# A nanobody against archaeal translation initiation factor 5A

The starting design was a nanobody (VHH) modelled against translation initiation factor 5A from Candidatus Heimdallarchaeota, possibly a single domain of that protein. All structures and outcomes here were computed, and none was measured.

Target sequence: MSESDTKPVKASHCKPGTHIVYEGDVYLVKGIEKSKAGKHGHAKARIAVENIETGNKKSLVFPGDDKLKSPIINKSTAQVLSLGSDTIQLMDNESYETYDTLIPNYDEIGGKLASGDNVDIWMFMGKRIIKRKRGSE

Starting nanobody: QVQLQESGGGLVQAGGSLRLSCAASGSSISNYRVGWYRQAPGKQRELVAVIRDSLTKYADSVKGRFTISRDNAKNTVYLQMDSLRPEDTAVYYCNALLLPPNLSSYWGQGTQVTVSS

Modelled complex:
């Protein structure tokens, strides 16, 4: 049922560029600061993160030995078939599977989409998002 | 790298047939996924059919009436259109796509198909 795959990662090992799951969303780690809490030696990790879908930024604090979840992200490309009022219909370029996604923020992906355009797709945790319009710089 | 030229469009009565051709030059068409797309006035462009090797896909609106095929010796992809309807009226475009990692896409200039009732 769930199509999500994740792997464990220690909070203290979350380097910039790591993706982690927090409260059902995927975040990109932008930075990490480690500090020691008390005499008993267990460090805490303060992890600066950014939501990969919304861009919202947070600072999260975990015990350094906590095991967080890191999503397995599969990448593909798709062609825009049609644009609806709330969704975009896409076709996977290799399998020809069709599916819908929500309309993305066009500025974030490199421009407005039209039927026939190609996009980069990230698949994770049972969902698909449009990451970039191909041919945009 | 590849240049595409569509031909075979024209005026036809409903129920009639046309065969569109997409002739390629500059590269072998067999290296590409090739598709036919159409755009009617005031509407967005839509997929009609695609072919790569032996794998094909058709839009629901044309399934059973249109057939895409490829002739590698002539470096040409065809769209046989049967049982034409007025709603098939559009400019038809050929597209050639190199699959990832390249994902280069090439379009022809289009050919007009007009189906009168």
């Amino acid at each position: 049922m769930s199509e999500s795959d994740t792997k464990p990662v220690k909070a203290s090992h979350c380097k910039p560029g790591t993706h982690i799951v927090y409260e059902g969303d995927v975040y990109l780690v932008k930075g990490i600061e480690k500090s020691k809490a008390g005499k008993h030696g267990h460090a805490k990790a303060r992890i600066a993160v950014e939501n990969i879908e919304t861009g919202n930024k947070k600072s999260l604090v975990f015990p350094g030995d906590d095991k967080l979840k890191s999503p397995i992200i599969n990448k593909s490309t798709a062609q825009v078939l049609s644009l609806g009022s709330d969704t975009i219909q896409l076709m996977d370029n290799e399998s020809y599977e069709t599916y819908d996604t929500l309309i993305p923020n066009y500025d974030e992906i490199g421009g407005k989409l039209a039927s026939g355009d190609n996009v980069d797709i990230w698949m994770f945790m049972g969902k698909r998002i449009i990451k970039r319009k191909r041919g945009s710089e | 790298q590849v240049q595409l030229q569509e031909s075979g469009g024209g005026l036809v009565q409903a129920g009639g047939s046309l065969r569109l051709s997409c002739a390629a030059s500059g590269s072998s068409i067999s290296n590409y996924r090739v598709g036919w797309y159409r755009q009617a006035p005031g509407k967005q462009r839509e997929l009609v059919a695609v072919i790569r090797d032996s794998l094909t896909k058709y839009a629901d609106s044309v399934k059973g009436r249109f057939t895409i095929s490829r002739d590698n010796a002539k470096n040409t992809v065809y769209l046989q259109m049967d049982s034409l309807r007025p709603e098939d009226t559009a400019v038809y475009y050929c597209n050639a796509l190199l699959l990832p990692p390249n994902l280069s896409s090439y379009w022809g200039q289009g050919t007009q198909v007009t189906v009168s009732s």

Residues are numbered sequentially along each chain, without an antibody numbering scheme. The binder's R33, in CDR1, hydrogen-bonded to the target's Q79 and N93 and joined CDR2 in packing against target Y96. CDR3 lay over the target's T77, N93, N118 and R134. The framework also took part: Y37 hydrogen-bonded to target Q79, L47 rested on target L81 and M91, and R45 and W107 met the target's S115 and G116.

## CDR3 along the target's strands

The first mutant, N95R+L97G, changed binder residues that only grazed the target, N95 at Q79 and L97 at N93 and N118. With these edits, the binder was predicted to bind far less tightly, and no reliable pose emerged. A long, charged arginine may have crowded the interface, or glycine may have loosened the base of the loop; the effects could not be separated.

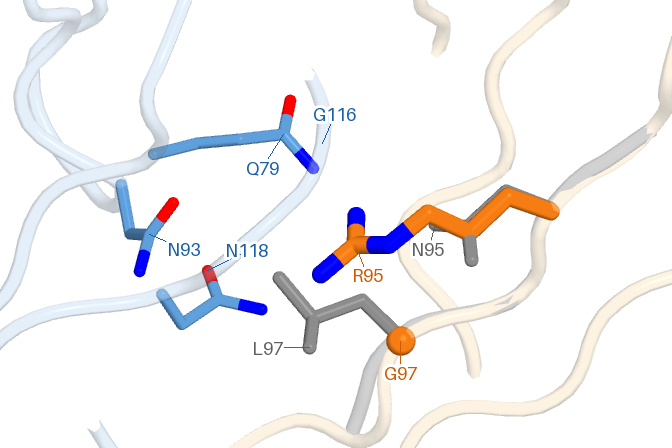
N95R+L97G overlaid on the earlier pose, with old side chains in gray, new ones in orange and target Q79, N93, G116 and N118 in blue. Dashes in these pictures mark polar contacts in a single prediction; the text goes by what most predictions agree on, which may be fewer bonds.

L103Q+S105G replaced a leucine that lay against target T77, N118 and R134, and a serine that brushed N118. Applied to the current lead, still the starting design, the pair was computed to be binding-neutral. Q103 made a backbone hydrogen bond to target N118, while G105 had no lasting contact. New contacts from the binder's R52, L97 and P101 may have offset the lost packing. Neither edit was kept.

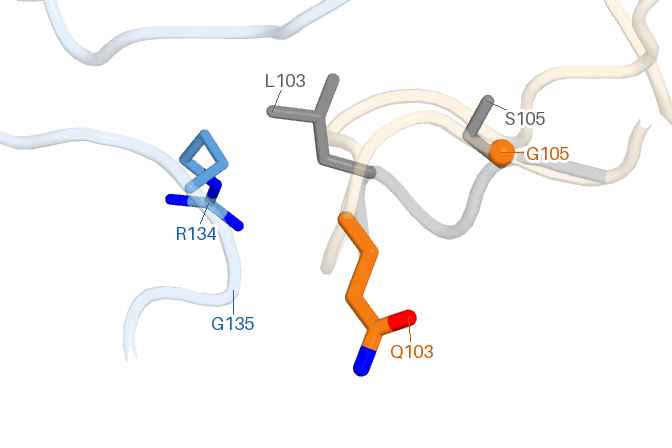
L103Q+S105G near target R134 and G135, with the old binder overlaid on the new pose.

L103Y put an aromatic ring in place of that same leucine. This mutant underperformed the current lead in the predictions and could not be placed with confidence. Since flexible glutamine had been tolerated in the previous pair, the ring's bulk or rigidity was a plausible cause.

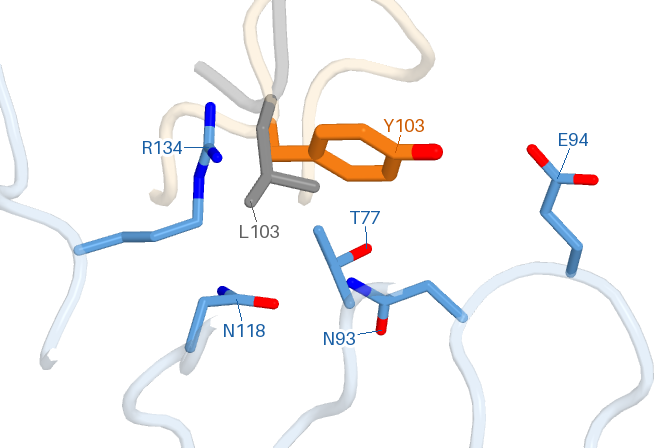
L103Y with target T77, N93, E94, N118 and R134.

## CDR2 around the target's Y96

T56M lengthened a CDR2 residue that only just reached target Y96. The modelled binder appeared to bind about as tightly as before. Methionine remained at the same fringe, apparently finding no extra surface to cover, and the edit was left behind.

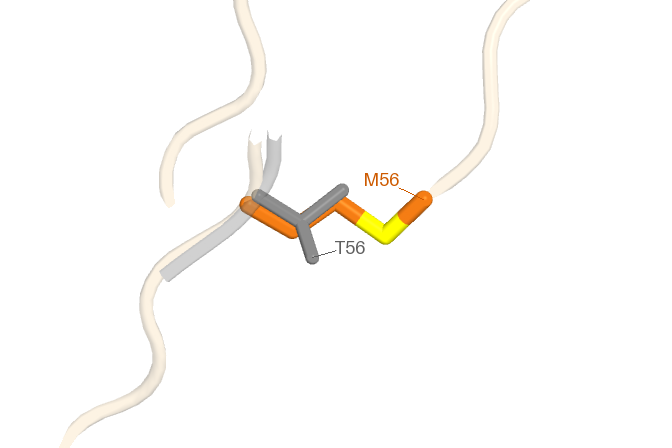
T56M, with no target residue near enough to be drawn.

V50Y enlarged a valine that sat directly against target Y96. The edit was predicted to disfavor binding, and the model gave no trustworthy pose. The space beside the target's ring probably suited a compact side chain better than another ring.

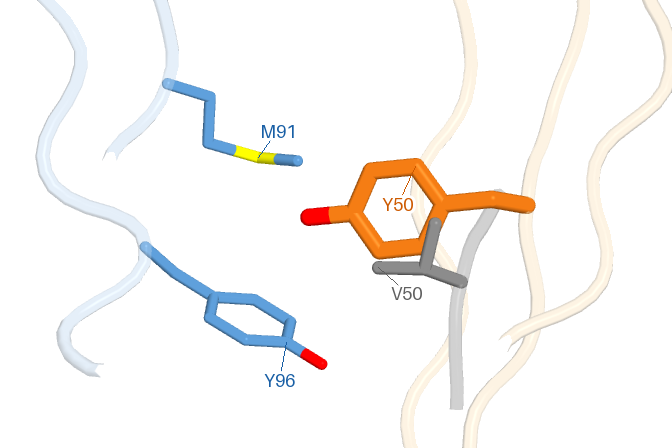
V50Y beside target M91 and Y96.

L55K exchanged another of the binder's contacts with target Y96, a leucine, for lysine. In the calculations this mutant outperformed the current lead and took its place. K55 still lay against Y96 and added hydrogen bonds to the backbone of target E94 and S95. Lysine likely suited this spot because its hydrocarbon stem can cover a ring while its amino tip reaches backbone carbonyls.

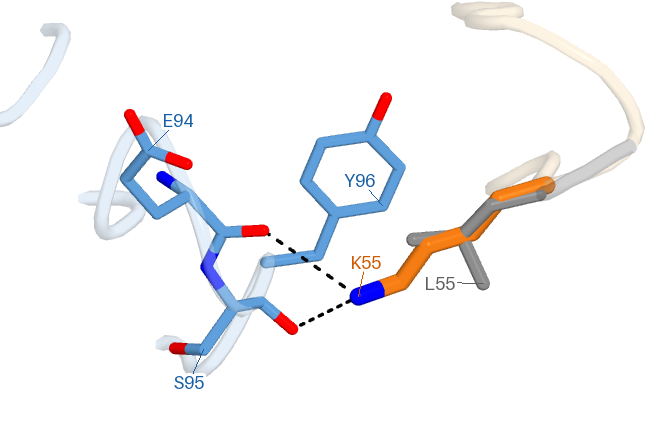
L55K with target E94, S95 and Y96.

## The loops facing the target's N93 and Y96

R33K shortened the CDR1 residue that had bonded to target Q79 and N93 and leaned on Y96. With it, the binder was expected to bind much less tightly, and no dependable pose was found. Lysine keeps the charge but lacks arginine's broad hydrogen-bonding head, which may have mattered among these particular neighbors.

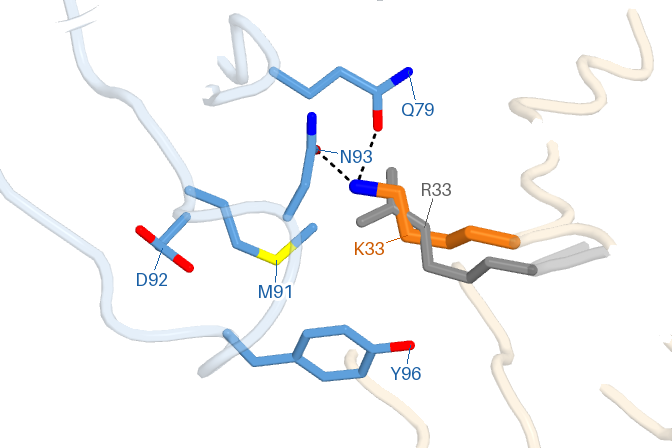
R33K among target Q79, M91, D92, N93 and Y96.

P100G removed a CDR3 proline that rested on target T77. Applied to the current lead, it was predicted to favor binding and was carried forward. G100 made no steady contact, and the binder's L103 came away from target R134, so the contacts did not explain the gain. Freed from proline's constraint, the loop may have settled with less strain.

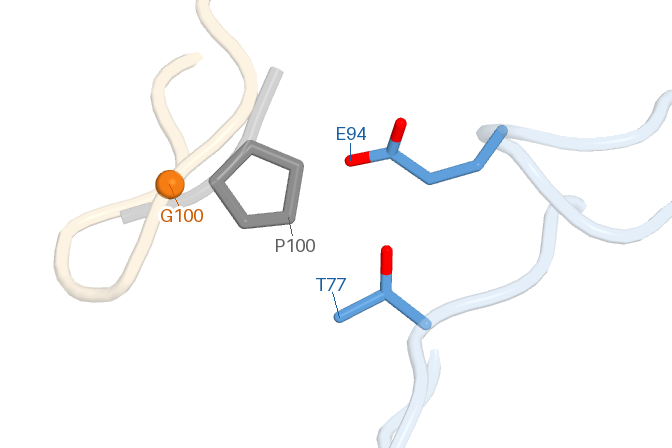
P100G near target T77 and E94.

R33K was then assessed in the lead carrying L55K+P100G, where the arginine bonded to the side chain and backbone of target N93 and packed against N93 and Y96. The mutant again fell far short of the current lead in the predictions, with no convincing pose. Glycine at binder position 100 evidently did not make up for the swap.

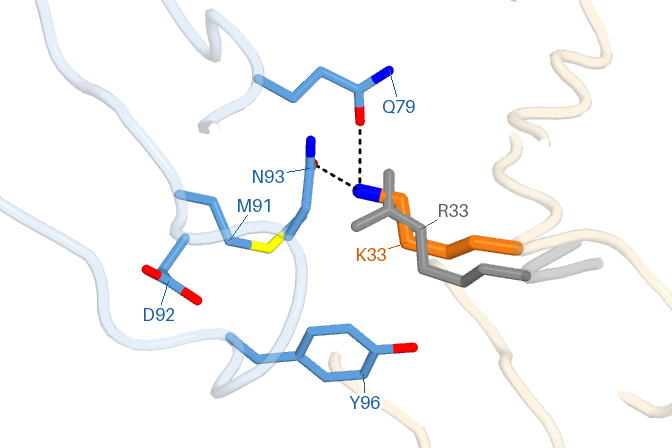
R33K in the P100G background, with target Q79, M91, D92, N93 and Y96.

V50W put the largest aromatic side chain in place of the valine against target Y96. The binder was modelled as binding far less tightly. W50 did pack against target M91 and Y96, and the binder's R45 gained a salt bridge to target D117. However, binder R33 lost its hold on Y96 and the N93 backbone, and Q44 lost its bond to target L83. As with tyrosine, the ring seemed too large, here shifting the binder at the expense of existing contacts.

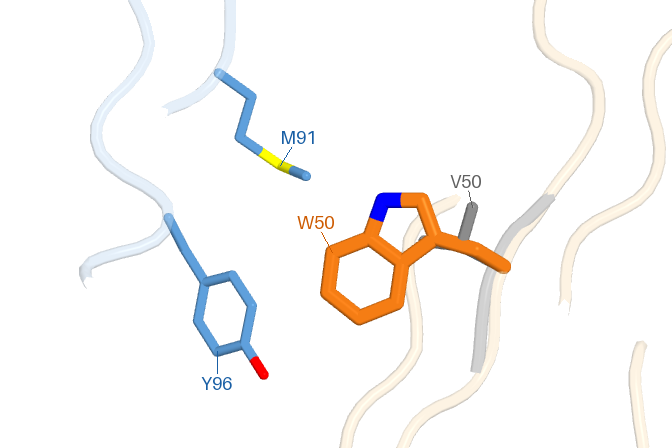
V50W beside target M91 and Y96, with the old binder overlaid on the new pose.

N102D added a negative charge at a CDR3 position with no persistent target contact. The edit was computed to be binding-neutral and was not retained. D102 formed a backbone hydrogen bond to target R134, and binder L103 regained its packing there. No salt bridge appeared, which may explain why the complementary charge brought no benefit.

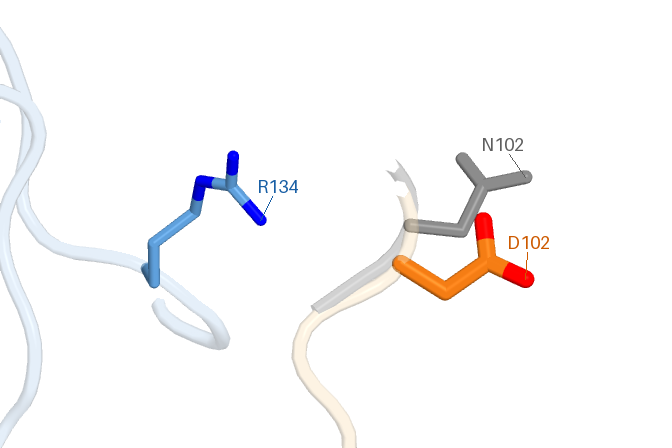
N102D next to target R134.

L97D+L99F altered CDR3 leucines that both lay against target N93. The mutant was predicted to underperform the current lead by a wide margin and had no reliable pose. Burying aspartate's charge at the loop's base would be costly, making L97D a reasonable suspect, though the pair did not isolate it.

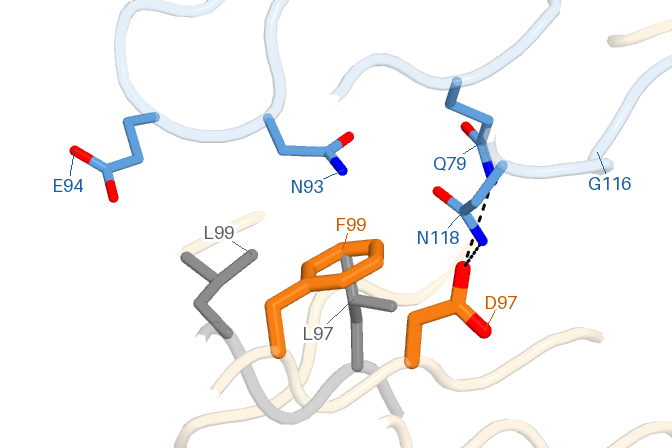
L97D+L99F with target Q79, N93, E94, G116 and N118.

R52Y replaced a CDR2 arginine that formed a salt bridge with target E94. With this edit, predicted binding was far weaker, and the binder could not be positioned confidently. In this background, the ring apparently offered nothing to compensate for the lost charge pair.

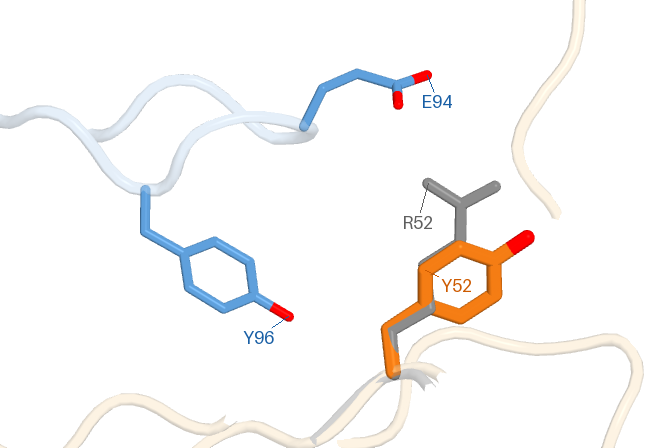
R52Y overlaid on the earlier pose, near target E94 and Y96.

R33K+L97V shortened both the arginine on target N93 and Y96 and the leucine on N93. Together the edits were predicted to favor binding, and the mutant became the current lead. K33 hydrogen-bonded to target Q79 and packed against N93 and Y96, while V97 only skimmed Q79 and N118. The binder's K55 gained contacts with target S95 and Y96, and its Y37 with G116. R33K alone had been strongly unfavorable in the same background, so valine seemed to change the outcome, perhaps by making room for lysine to reach Q79. L97V was never tested alone.

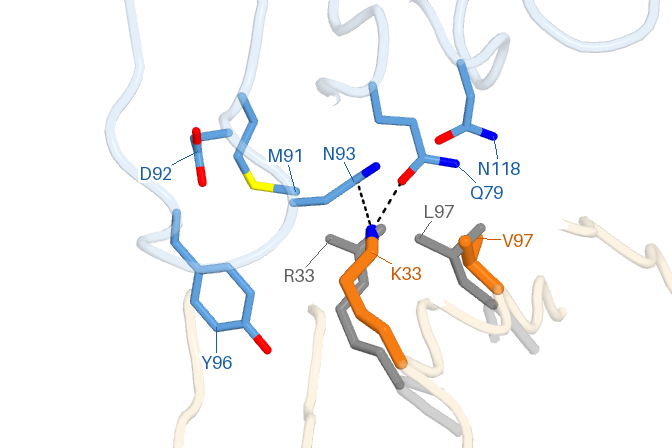
R33K+L97V with target Q79, M91, D92, N93, Y96 and N118.

V97Q made that valine, lightly touching target Q79 and N118, longer and polar. The mutant performed far below the current lead in the calculations, without a credible pose. Together with the glycine and aspartate mutants, this suggested that position 97 needed a hydrophobic side chain, possibly to support the binder's own loop.

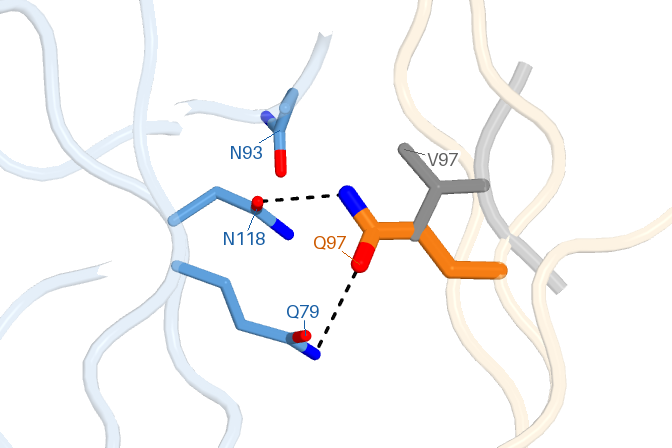
V97Q near target Q79, N93 and N118.

R52Y+L99F changed the arginine, by then making a backbone hydrogen bond to target Y96, and the leucine on target N93. With both edits, the binder was predicted to bind more tightly, and it became the current lead. Y52 packed against target M91 and Y96, and F99 against N93 and E94. Binder K33 traded packing on target N93 for M91, and R45 formed a salt bridge with target D117.

Each edit had earlier appeared in a much poorer mutant. This time R52 had no salt bridge to lose, and F99 had valine at position 97 in place of aspartate. Either difference could have helped, and neither ring could be credited alone.

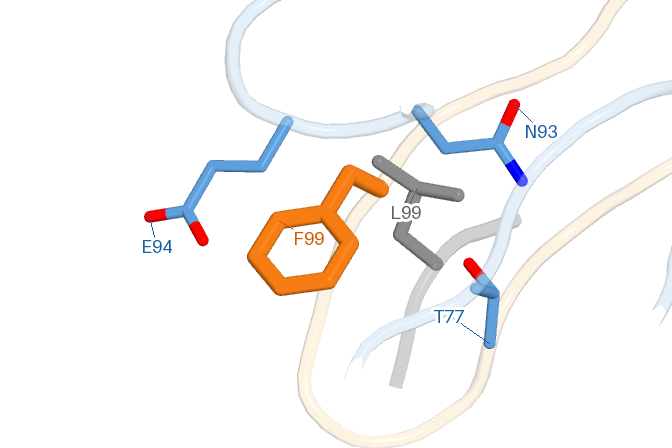
The L99F edit of this pair, with target T77, N93 and E94.

## CDR2 toward the target's L81

D53V+K57L made charged binder residues hydrophobic: D53 had rested on target Y96, and K57 on target L81. Applied to the current lead, the pair was predicted to be binding-neutral and was not adopted. V53 kept the Y96 contact, while L57 only grazed target L81, M91 and T98. The extra hydrophobicity apparently produced no closer fit.

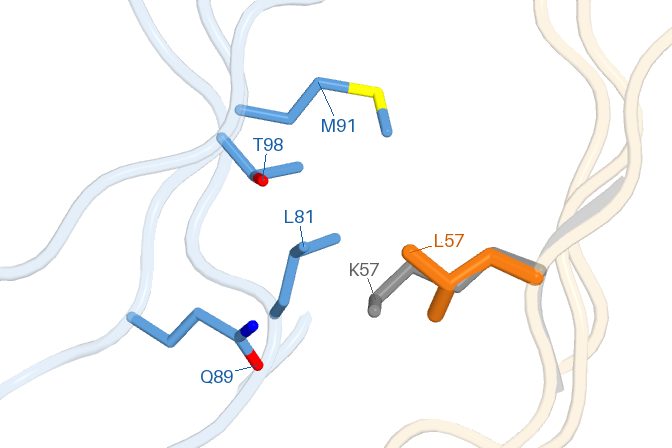
The K57L edit of this pair, with target L81, Q89, M91 and T98.

## What the target favors

The best design carried R33K+R52Y+L55K+L97V+L99F+P100G. It was predicted to bind far better than the start, although confidence in its interface was only moderate.

Final nanobody: QVQLQESGGGLVQAGGSLRLSCAASGSSISNYKVGWYRQAPGKQRELVAVIYDSKTKYADSVKGRFTISRDNAKNTVYLQMDSLRPEDTAVYYCNAVLFGPNLSSYWGQGTQVTVSS

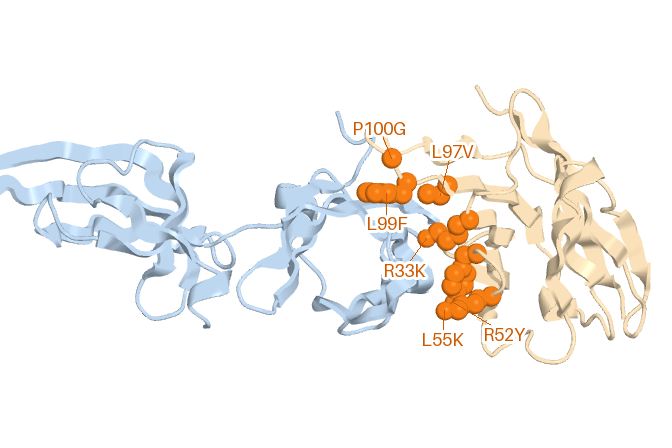
The final complex, with the target in pale blue, the binder in pale orange and the changed side chains as orange spheres.

The predictions favored hydrogen-bonding partners for the target's Q79 and N93, supplied by binder K33, with Y37 and N95 also meeting Q79. They favored packing over target M91 and Y96 by K33 and Y52, and over target N93 and E94 by F99. These choices depended on context: lysine at binder position 33 was favorable only with valine at 97, and the rings at 52 and 99 only when introduced together in that background. Lysine at 55 and glycine at 100 each helped as single edits, though neither held a steady contact in the final model.

The binder's framework completed the modelled interface, with L47 on target L81, R45 on target S115 and D117, and Y37 and W107 on target G116. The predictions favored keeping a compact valine at binder position 50 and an aliphatic residue at 97. They argued against large rings at 50, tyrosine at 103, and polar or charged side chains at 97, and showed no reward for added hydrophobicity at 53, 56 or 57.